Student: The target is 1-aminocyclopropane-1-carboxylate deaminase from Gammaproteobacteria, with this sequence: MSSLIHRVFVKRAVTVDILRLDKIHALAPGNKWFKLALNLSAAKAAGAETLLSFGGAFSNHLHALAAIAQDQGLAAVACVRADSGCDLSPTLQDAVAWGMHLHFLSRSDYRRRHDAGFVAELASQYKRPYLIPEGGANLLGAQGCRGIVELIPGRGQDYHAVVLACGTGTTLAGVSAQIADGVQLIGIPVLKAEAYMAADIQRLQLALDHHRANWLLDHRFHGGAYARLSAPLQEFMQGFEARYGIRLDPVYTAKMASAVDCMINKGEFAEGARVLLIHSGGLQGRRGYPQLL

The starting design is a 79-residue minibinder: MKKRLKLLKEMFVSAVLEYRDSDDPDIPERQRKRAEEAEKKGEKEKAEFYRKLAKSDKEEAFKIIDELYEEIIKLKEKL

The predicted pose of the binder on its target:
């Protein structure tokens, strides 16, 4: 077992291990480095001077981008959907401290972040811009995430299932390309995305030039809204940390781990199943929840 | 067949990205503008696709998107 894969528990004859991506990269922990590495290389090759991206006030993507941009000597701009009159989140405070410029957008303008004309006009305000879409959700982001499978012995062949939380689905799209045959990928959407997330993953799979059907999305566990932390989920996180010594992120990994626990309790995994959780990081986001400090 | 596959992929990507945030009241107008642009370029299939989407709600739009994906996969299997 690699130094990054740990046994978490065995319950009802299901074995659960976890891949600790949260421990890999100091500036871009979790899956963020995998989504950013190829985008950064492409930006440098294109002669970019400004990295432009999108995200919410607690975006792990923007947080990692700000740290990496400072380290690489690149300007960074975050287009943020912000509520007027609110103090900066700890995430955005870090980003600003590292030199990131915040470009606040109205909710209606933020919805246009996929409109090429709007984005081009926005980018024209900055010197030699390079666009990285929200969450790193492009071909290079998905392609980089194939590298996650290199950390799993035998490309995961000894696991019946590999489970990950999904915001954009980019990580799932990349892992789908490389994971061993016979492994079921289970994506746990952390927001209401039943209408579109499968199509968005398929879009990224087509960009990667494959269409493997080795994954599914389980929409039962998003908790009603992005970033919502219910009292039961908080209790689950605290118990998980106390029992196993592993901190979870309230937006992504807590929902994923809670989902797997629920599936096991309901007998949804066969006896003897081996399940791998992907800890995608996001621990900096805990600061947005006073009840977790 | 490669030209057609490229066309269908472009339509699919455009539609997926447009509808992922679901509740934007401006989507029908943007789709009508896309249809007009495609018509000016002589891209009749694209124009009809965007017109159909402009008249669709989110559920209908994703049914159309799903059908397009199946067509893309059929073409890929023939290549």
């Amino acid at each position: 077992m690699s130094s990054l894969i740990h046994r978490v528990f065995v319950k009802r004859a299901v074995t659960v291990d976890i891949l600790r991506l949260d421990k890999i990269h100091a500036l871009a922990p979790g899956n963020k480095w995998f989504k950013l590495a190829l985008n950064l290389s492409a930006a440098k090759a294109a002669g970019a001077e400004t990295l432009l991206s999108f995200g919410g006030a607690f975006s792990n993507h923007l947080h990692a981008l700000a740290a990496i941009a400072q380290d690489q000597g690149l300007a960074a701009v975050a287009c943020v959907r912000a509520d007027s009159g609110c103090d900066l989140s700890p995430t955005l405070q870090d980003a600003v401290a590292w030199g990131m410029h915040l470009h606040f957008l109205s909710r209606s303008d933020y919805r246009r972040r996929h409109d090429a004309g709007f984005v081009a006009e926005l980018a024209s305000q900055y010197k030699r811009p390079y666009l990285i879409p929200e969450g790193g959700a492009n071909l290079l982001g998905a392609q980089g995430c194939r590298g996650i499978v290199e950390l799993i012995p035998g490309r995961g062949q000894d696991y019946h299932a590999v489970v990950l939380a999904c915001g954009t689905g980019t990580t799932l799209a990349g892992v789908s390309a490389q994971i061993a045959d016979g492994v079921q990928l289970i994506g746990i959407p952390v927001l209401k995305a039943e209408a579109y997330m499968a199509a968005d993953i398929q879009r990224l799979q087509l960009a990667l030039d494959h269409h493997r059907a080795n994954w599914l999305l389980d929409h039962r566990f998003h908790g009603g809204a992005y970033a919502r932390l219910s009292a039961p989920l908080q209790e689950f996180m605290q118990g998980f940390e106390a029992r196993y010594g592993i901190r979870l992120d309230p937006v992504y990994t807590a929902k994923m781990a809670s989902a797997v626990d629920c599936m096991i309790n309901k007998g949804e995994f066969a006896e003897g199943a081996r399940v791998l959780l992907i800890h995608s990081g996001g621990l900096q986001g805990r600061r947005g929840y006073p009840q977790l400090l | 067949m490669k030209k057609r596959l490229k066309l269908l992929k472009e339509m699919f990507v455009s539609a997926v990205l447009e509808y992922r945030d679901s509740d934007d009241p401006d989507i029908p107008e943007r789709q009508r503008k896309r249809a007009e642009e495609a018509e000016k370029k002589g891209e009749k299939e694209k124009a009809e696709f965007y017109r159909k989407l402009a008249k669709s709600d989110k559920e209908e739009a994703f049914k159309i998107i799903d059908e397009l994906y199946e067509e893309i996969i059929k073409l890929k299997e023939k290549l």

Where do they meet?

Tutor: Mainly along a target helix bearing Ala199, Asp200, Gln202, Arg203 and Leu206. Around it lie the target's Arg111 and loop residues including Arg113, His114, Ala195, Tyr196, Asp209 and His211. The binder faces this site with its first and fourth helices and a loop. Every structure and binding effect here comes from computation, not experiment.

Student: Would K58H, in the binder's fourth helix, strengthen its predicted grip?

Tutor: Yes, the modelled grip strengthens. Lys58 only grazes the target's Ala195 and Tyr196, and His58 just brushes Ala195, so the contacts don't explain the gain. This mutant becomes the reference, the best design so far, on which the next substitution is made.

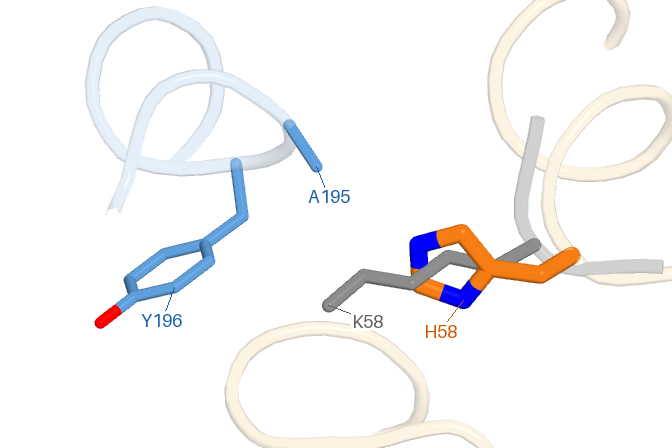
K58H near the target's Ala195 and Tyr196, with the old side chain gray, the new one orange and target residues blue. These views use one predicted model apiece and draw its polar contacts as dashes; only those that persist from model to model count as bonds in the text.

Student: Could L17Q, in the first helix, boost affinity?

Tutor: No, predicted affinity falls sharply. The binder's Leu17 rests against the target's His114 and Arg203, whereas the glutamine mutant cannot be placed with confidence. A ring face and the hydrocarbon stem of arginine plausibly suit leucine better than a polar amide.

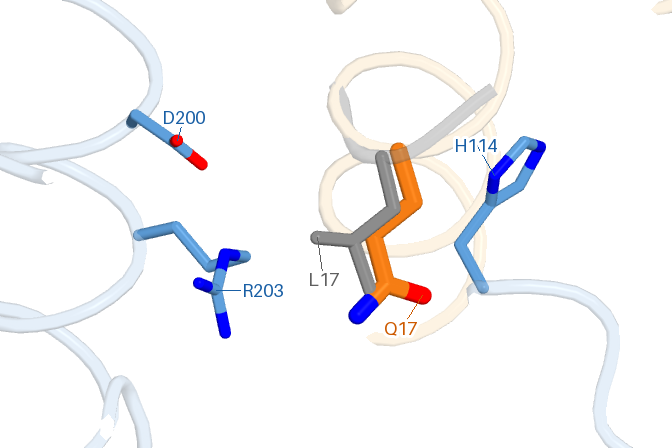
L17Q with the target's His114, Asp200 and Arg203.

Student: Is R20L, further along that helix, neutral for binding?

Tutor: No, it is predicted to be highly detrimental. The binder's Arg20 forms a salt bridge with the target's Asp200 and lies against His114 and Tyr196. With leucine, no reliable pose emerges. It has neither the charge nor the reach, which probably explains the loss.

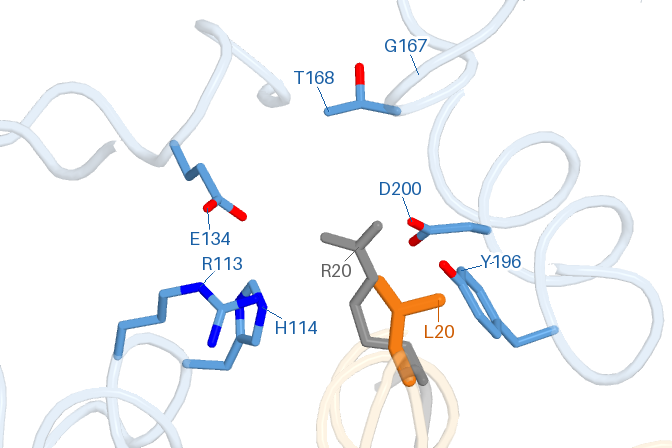
R20L laid onto the reference pose, with target residues including Arg113, His114, Tyr196 and Asp200.

Student: Is the V16Y mutant a stronger binder?

Tutor: No, it is expected to be much weaker. Val16, on the binder's first helix, nestles against the target's Ala199, Asp200 and Arg203. The tyrosine mutant's placement is uncertain, and I infer that a large ring has too little room between the helices.

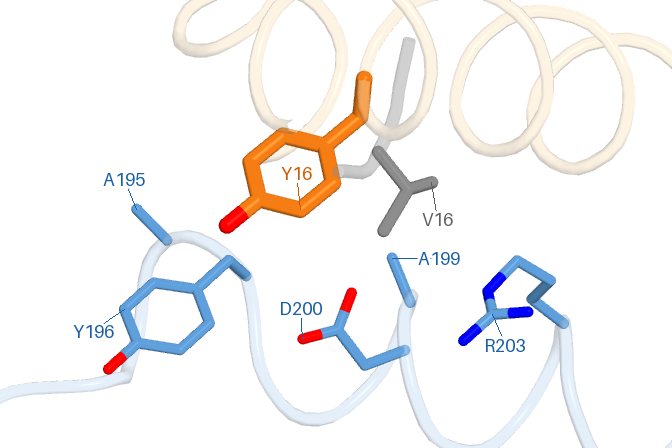
V16Y with target residues including Ala199, Asp200 and Arg203.

Student: Is binding diminished by I73V, in the fourth helix?

Tutor: No, predicted binding is essentially undiminished. The binder's Ile73 touches the target's His211, and so does valine, so the extra carbon seems dispensable. With no clear gain, the reference keeps isoleucine.

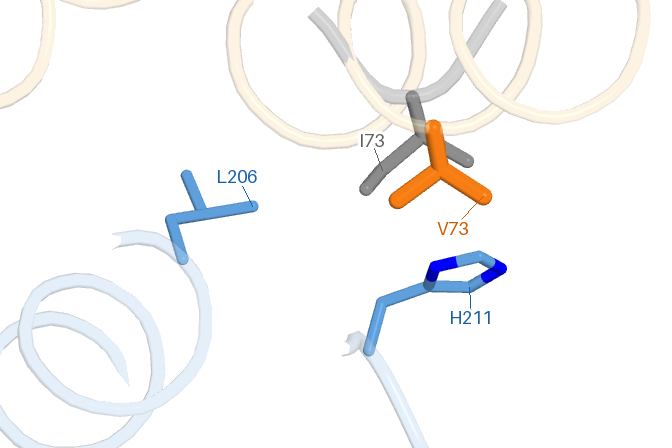
I73V with the target's Leu206 and His211.

Student: Would L17E tighten the grip?

Tutor: No, the computed grip weakens, though less than with glutamine. Glutamate gives up leucine's packing against the target's His114 and only skims Arg203. Opposite charge near that arginine apparently doesn't repay the lost nonpolar contact.

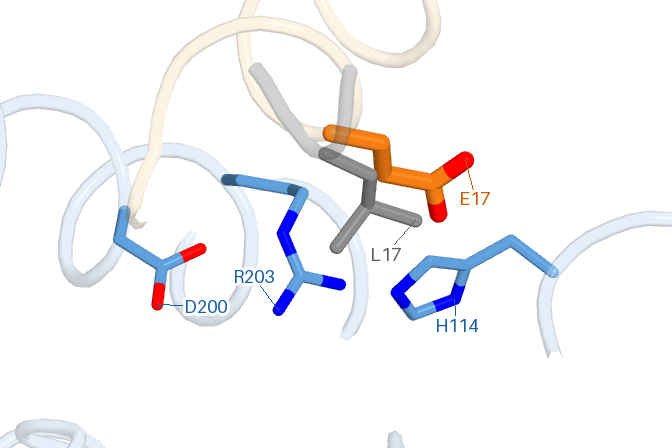
L17E with the target's His114, Asp200 and Arg203.

Student: Could S22L, in the loop after the first helix, raise affinity?

Tutor: No, predicted affinity drops steeply. The binder's Ser22 makes only glancing contact with the target's Arg111, yet the leucine mutant has no dependable pose. So faint a contact doesn't account for this. Perhaps the loop needs a small or polar residue to hold its shape.

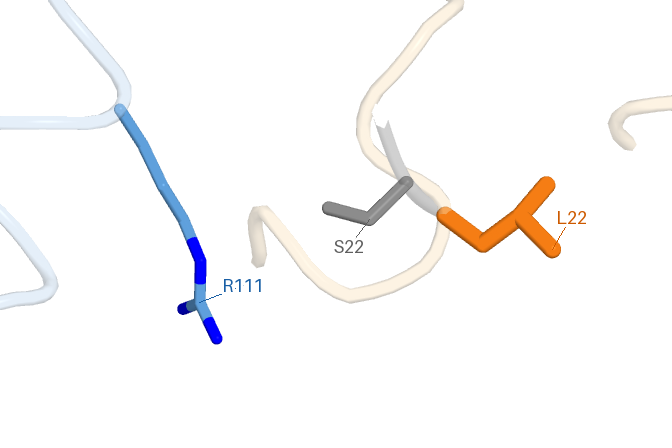
S22L laid onto the reference pose, with the target's Arg111.

Student: Is Y69K, in the fourth helix, a neutral change?

Tutor: No, it is very harmful in the model. The binder's Tyr69 lies against the target's Gln202 and Leu206, while lysine leaves the binding arrangement in doubt. A flexible, charged chain is presumably a poor replacement for a broad ring over that leucine.

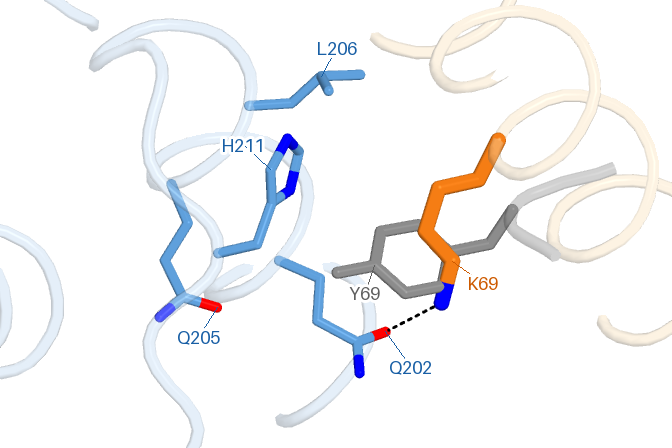
Y69K with the target's Gln202, Gln205, Leu206 and His211.

Student: Does F62W, also in the fourth helix, make a stronger binder?

Tutor: Yes, it is predicted to be stronger. In the reference, Phe62 meets the target's Ala195 and Tyr196. Tryptophan keeps both and reaches Ala199, so its larger ring probably covers this nonpolar patch more fully. Elsewhere, the binder's Lys9 gains contact with the target's Leu206, and the binder's Phe12 with Ala199. The reference is now K58H/F62W.

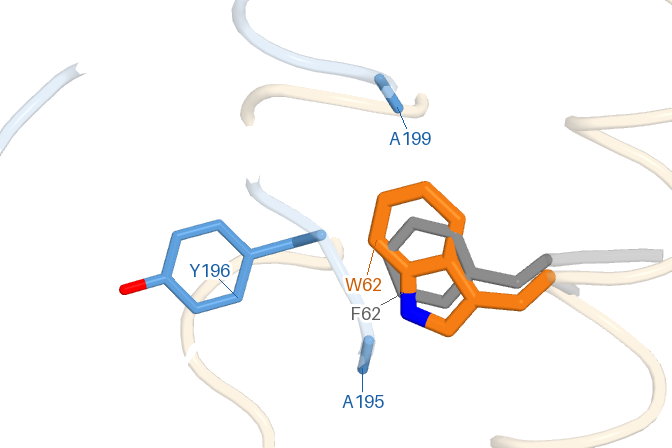
F62W with the target's Ala195, Tyr196 and Ala199.

Student: Is binding diminished in the I73L mutant?

Tutor: Yes, computed binding is diminished. Leucine still touches the target's His211, so the contacts offer no explanation. Isoleucine and valine both branch right beside the backbone, and that shape may fit better here.

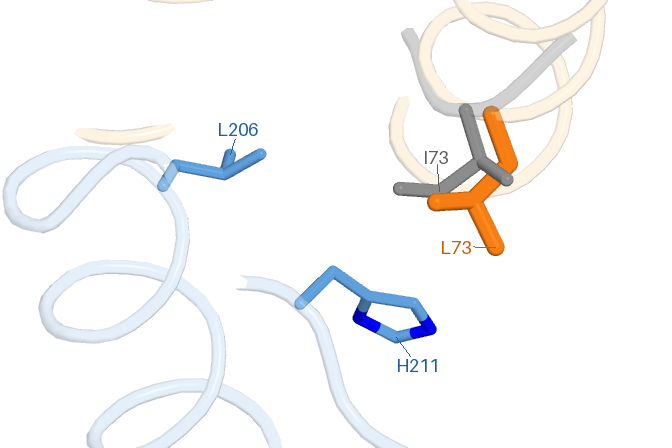
I73L with the target's Leu206 and His211.

Student: Would Y69I strengthen the grip?

Tutor: No, the predicted grip loosens. In this reference, the binder's Tyr69 also hydrogen-bonds to the target's His211. Isoleucine retains the contacts with Gln202 and Leu206 but cannot make that bond. Taken with lysine's larger loss, this suggests that nonpolar packing does part of the job, and that the ring or its hydroxyl adds more.

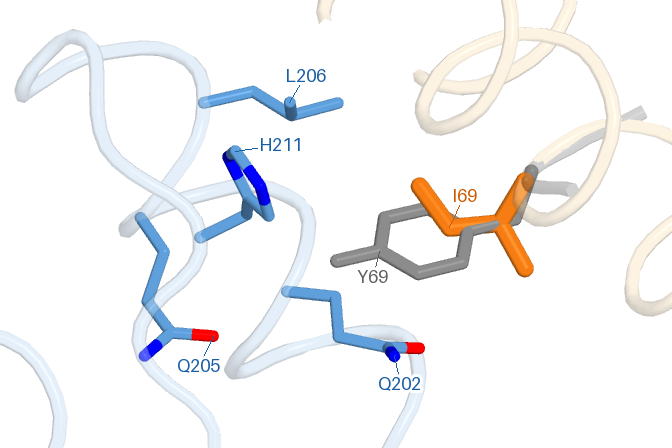
Y69I with the target's Gln202, Gln205, Leu206 and His211.

Student: Could L17S boost affinity?

Tutor: No, affinity is expected to fall a long way, and the mutant yields no trustworthy pose. Serine is small and polar, and probably cannot replace leucine's packing against the target's His114 and Arg203.

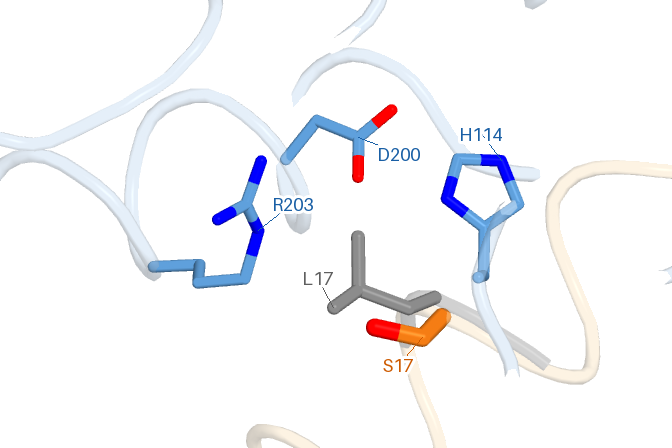
L17S with the target's His114, Asp200 and Arg203.

Student: Is K9H, in the first helix, neutral?

Tutor: Yes, it is about neutral in the prediction. Histidine leans on the target's Leu206 as lysine does, and the binder's Lys76 picks up contact with that leucine too. Either side chain seems adequate, and the reference keeps Lys9.

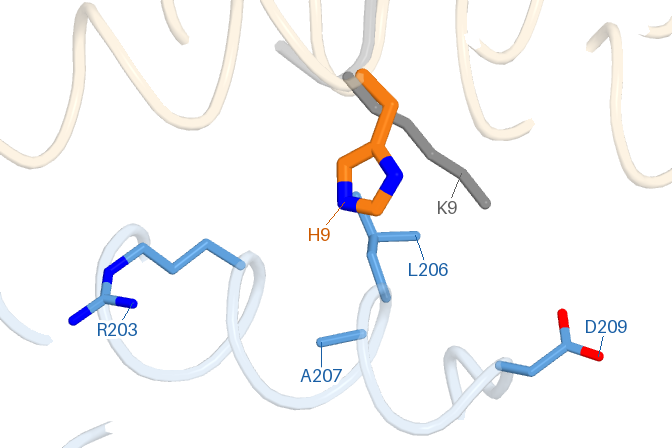
K9H with the target's Arg203, Leu206, Ala207 and Asp209.

Student: Is the V13A mutant, changed one turn further along, a stronger binder?

Tutor: Yes, it is modelled as stronger. In the reference, Val13 scarcely reaches the target's Arg203, yet the smaller alanine packs against it. The binder's Lys9 also gains a salt bridge with the target's Asp209, while the binder's Arg20 loses contact with His114. Trimming the side chain may let the helix settle closer. The reference becomes V13A/K58H/F62W.

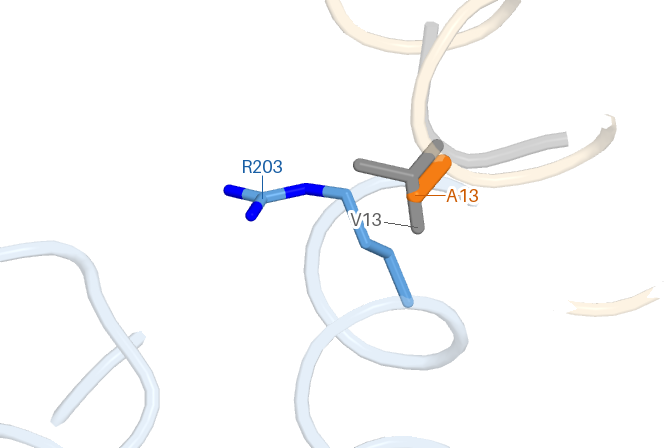
V13A with the target's Arg203.

Student: On this reference, does L17E diminish binding?

Tutor: Yes, predicted binding is diminished. Glutamate now packs against the target's Arg203 and forms a salt bridge with it, but leucine's contact with His114 is gone. The binder's Asp21 also loses its salt bridge with the target's Arg113, and the binder's Arg20 has the like-charged Arg203 nearby in place of Arg113. The new ion pair apparently doesn't cover these costs, so Leu17 stays.

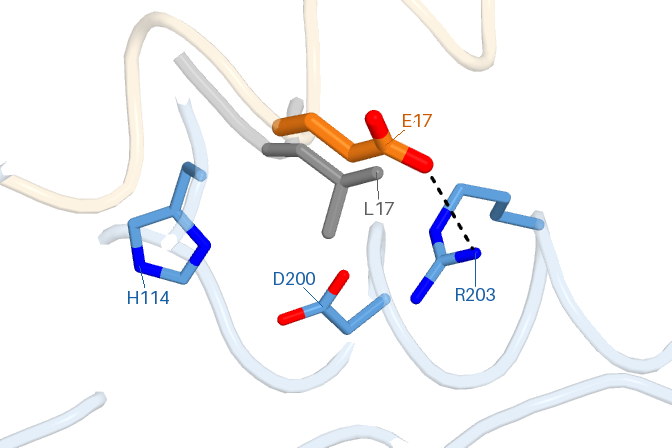
L17E on the updated reference, with the target's His114, Asp200 and Arg203.

Student: Which design comes out best overall?

Tutor: V13A/K58H/F62W, which has a confidently modelled interface and is predicted to bind far better than the start: MKKRLKLLKEMFASAVLEYRDSDDPDIPERQRKRAEEAEKKGEKEKAEFYRKLAKSDHEEAWKIIDELYEEIIKLKEKL

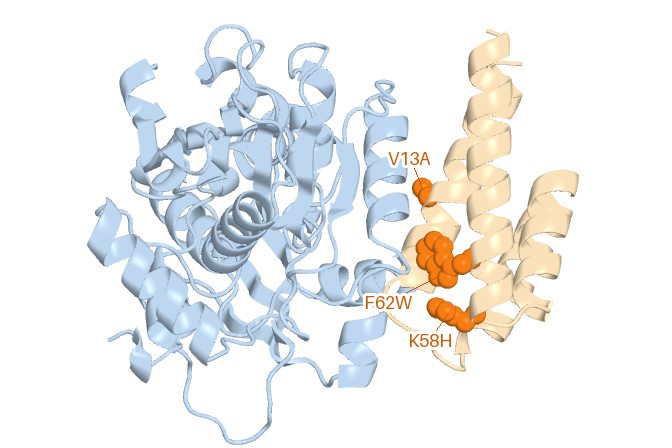
The final complex, with the target pale blue, the binder pale orange and side chains that differ from the start as orange spheres.

Student: So what does this target want from a binder?

Tutor: The predictions favor a close-fitting, largely nonpolar face against the target's helix. On the binder's first helix, that means alanine at 13 against the target's Arg203, compact valine at 16 by Ala199, and leucine at 17 over His114 and Arg203. On the fourth, they favor tryptophan at 62 over the target's Tyr196 and Ala199, tyrosine at 69 over Gln202 and Leu206, and isoleucine or valine at 73 by His211. Histidine is preferred to lysine at 58, for unclear reasons. The binder's Phe12 and Ile72 also cover the target's Leu206, though neither is tested.

Salt bridges flank this face. The predictions favor keeping the binder's Arg20 opposite the target's Asp200. The binder's Asp21 pairs with the target's Arg113, and its Lys9 and Lys76 with Asp209, although histidine serves about as well at 9 before that bridge forms.

The predictions disfavor a bulky ring at binder position 16, polar or acidic residues at 17, leucine at 20, 22 or 73, and lysine or isoleucine in place of Tyr69.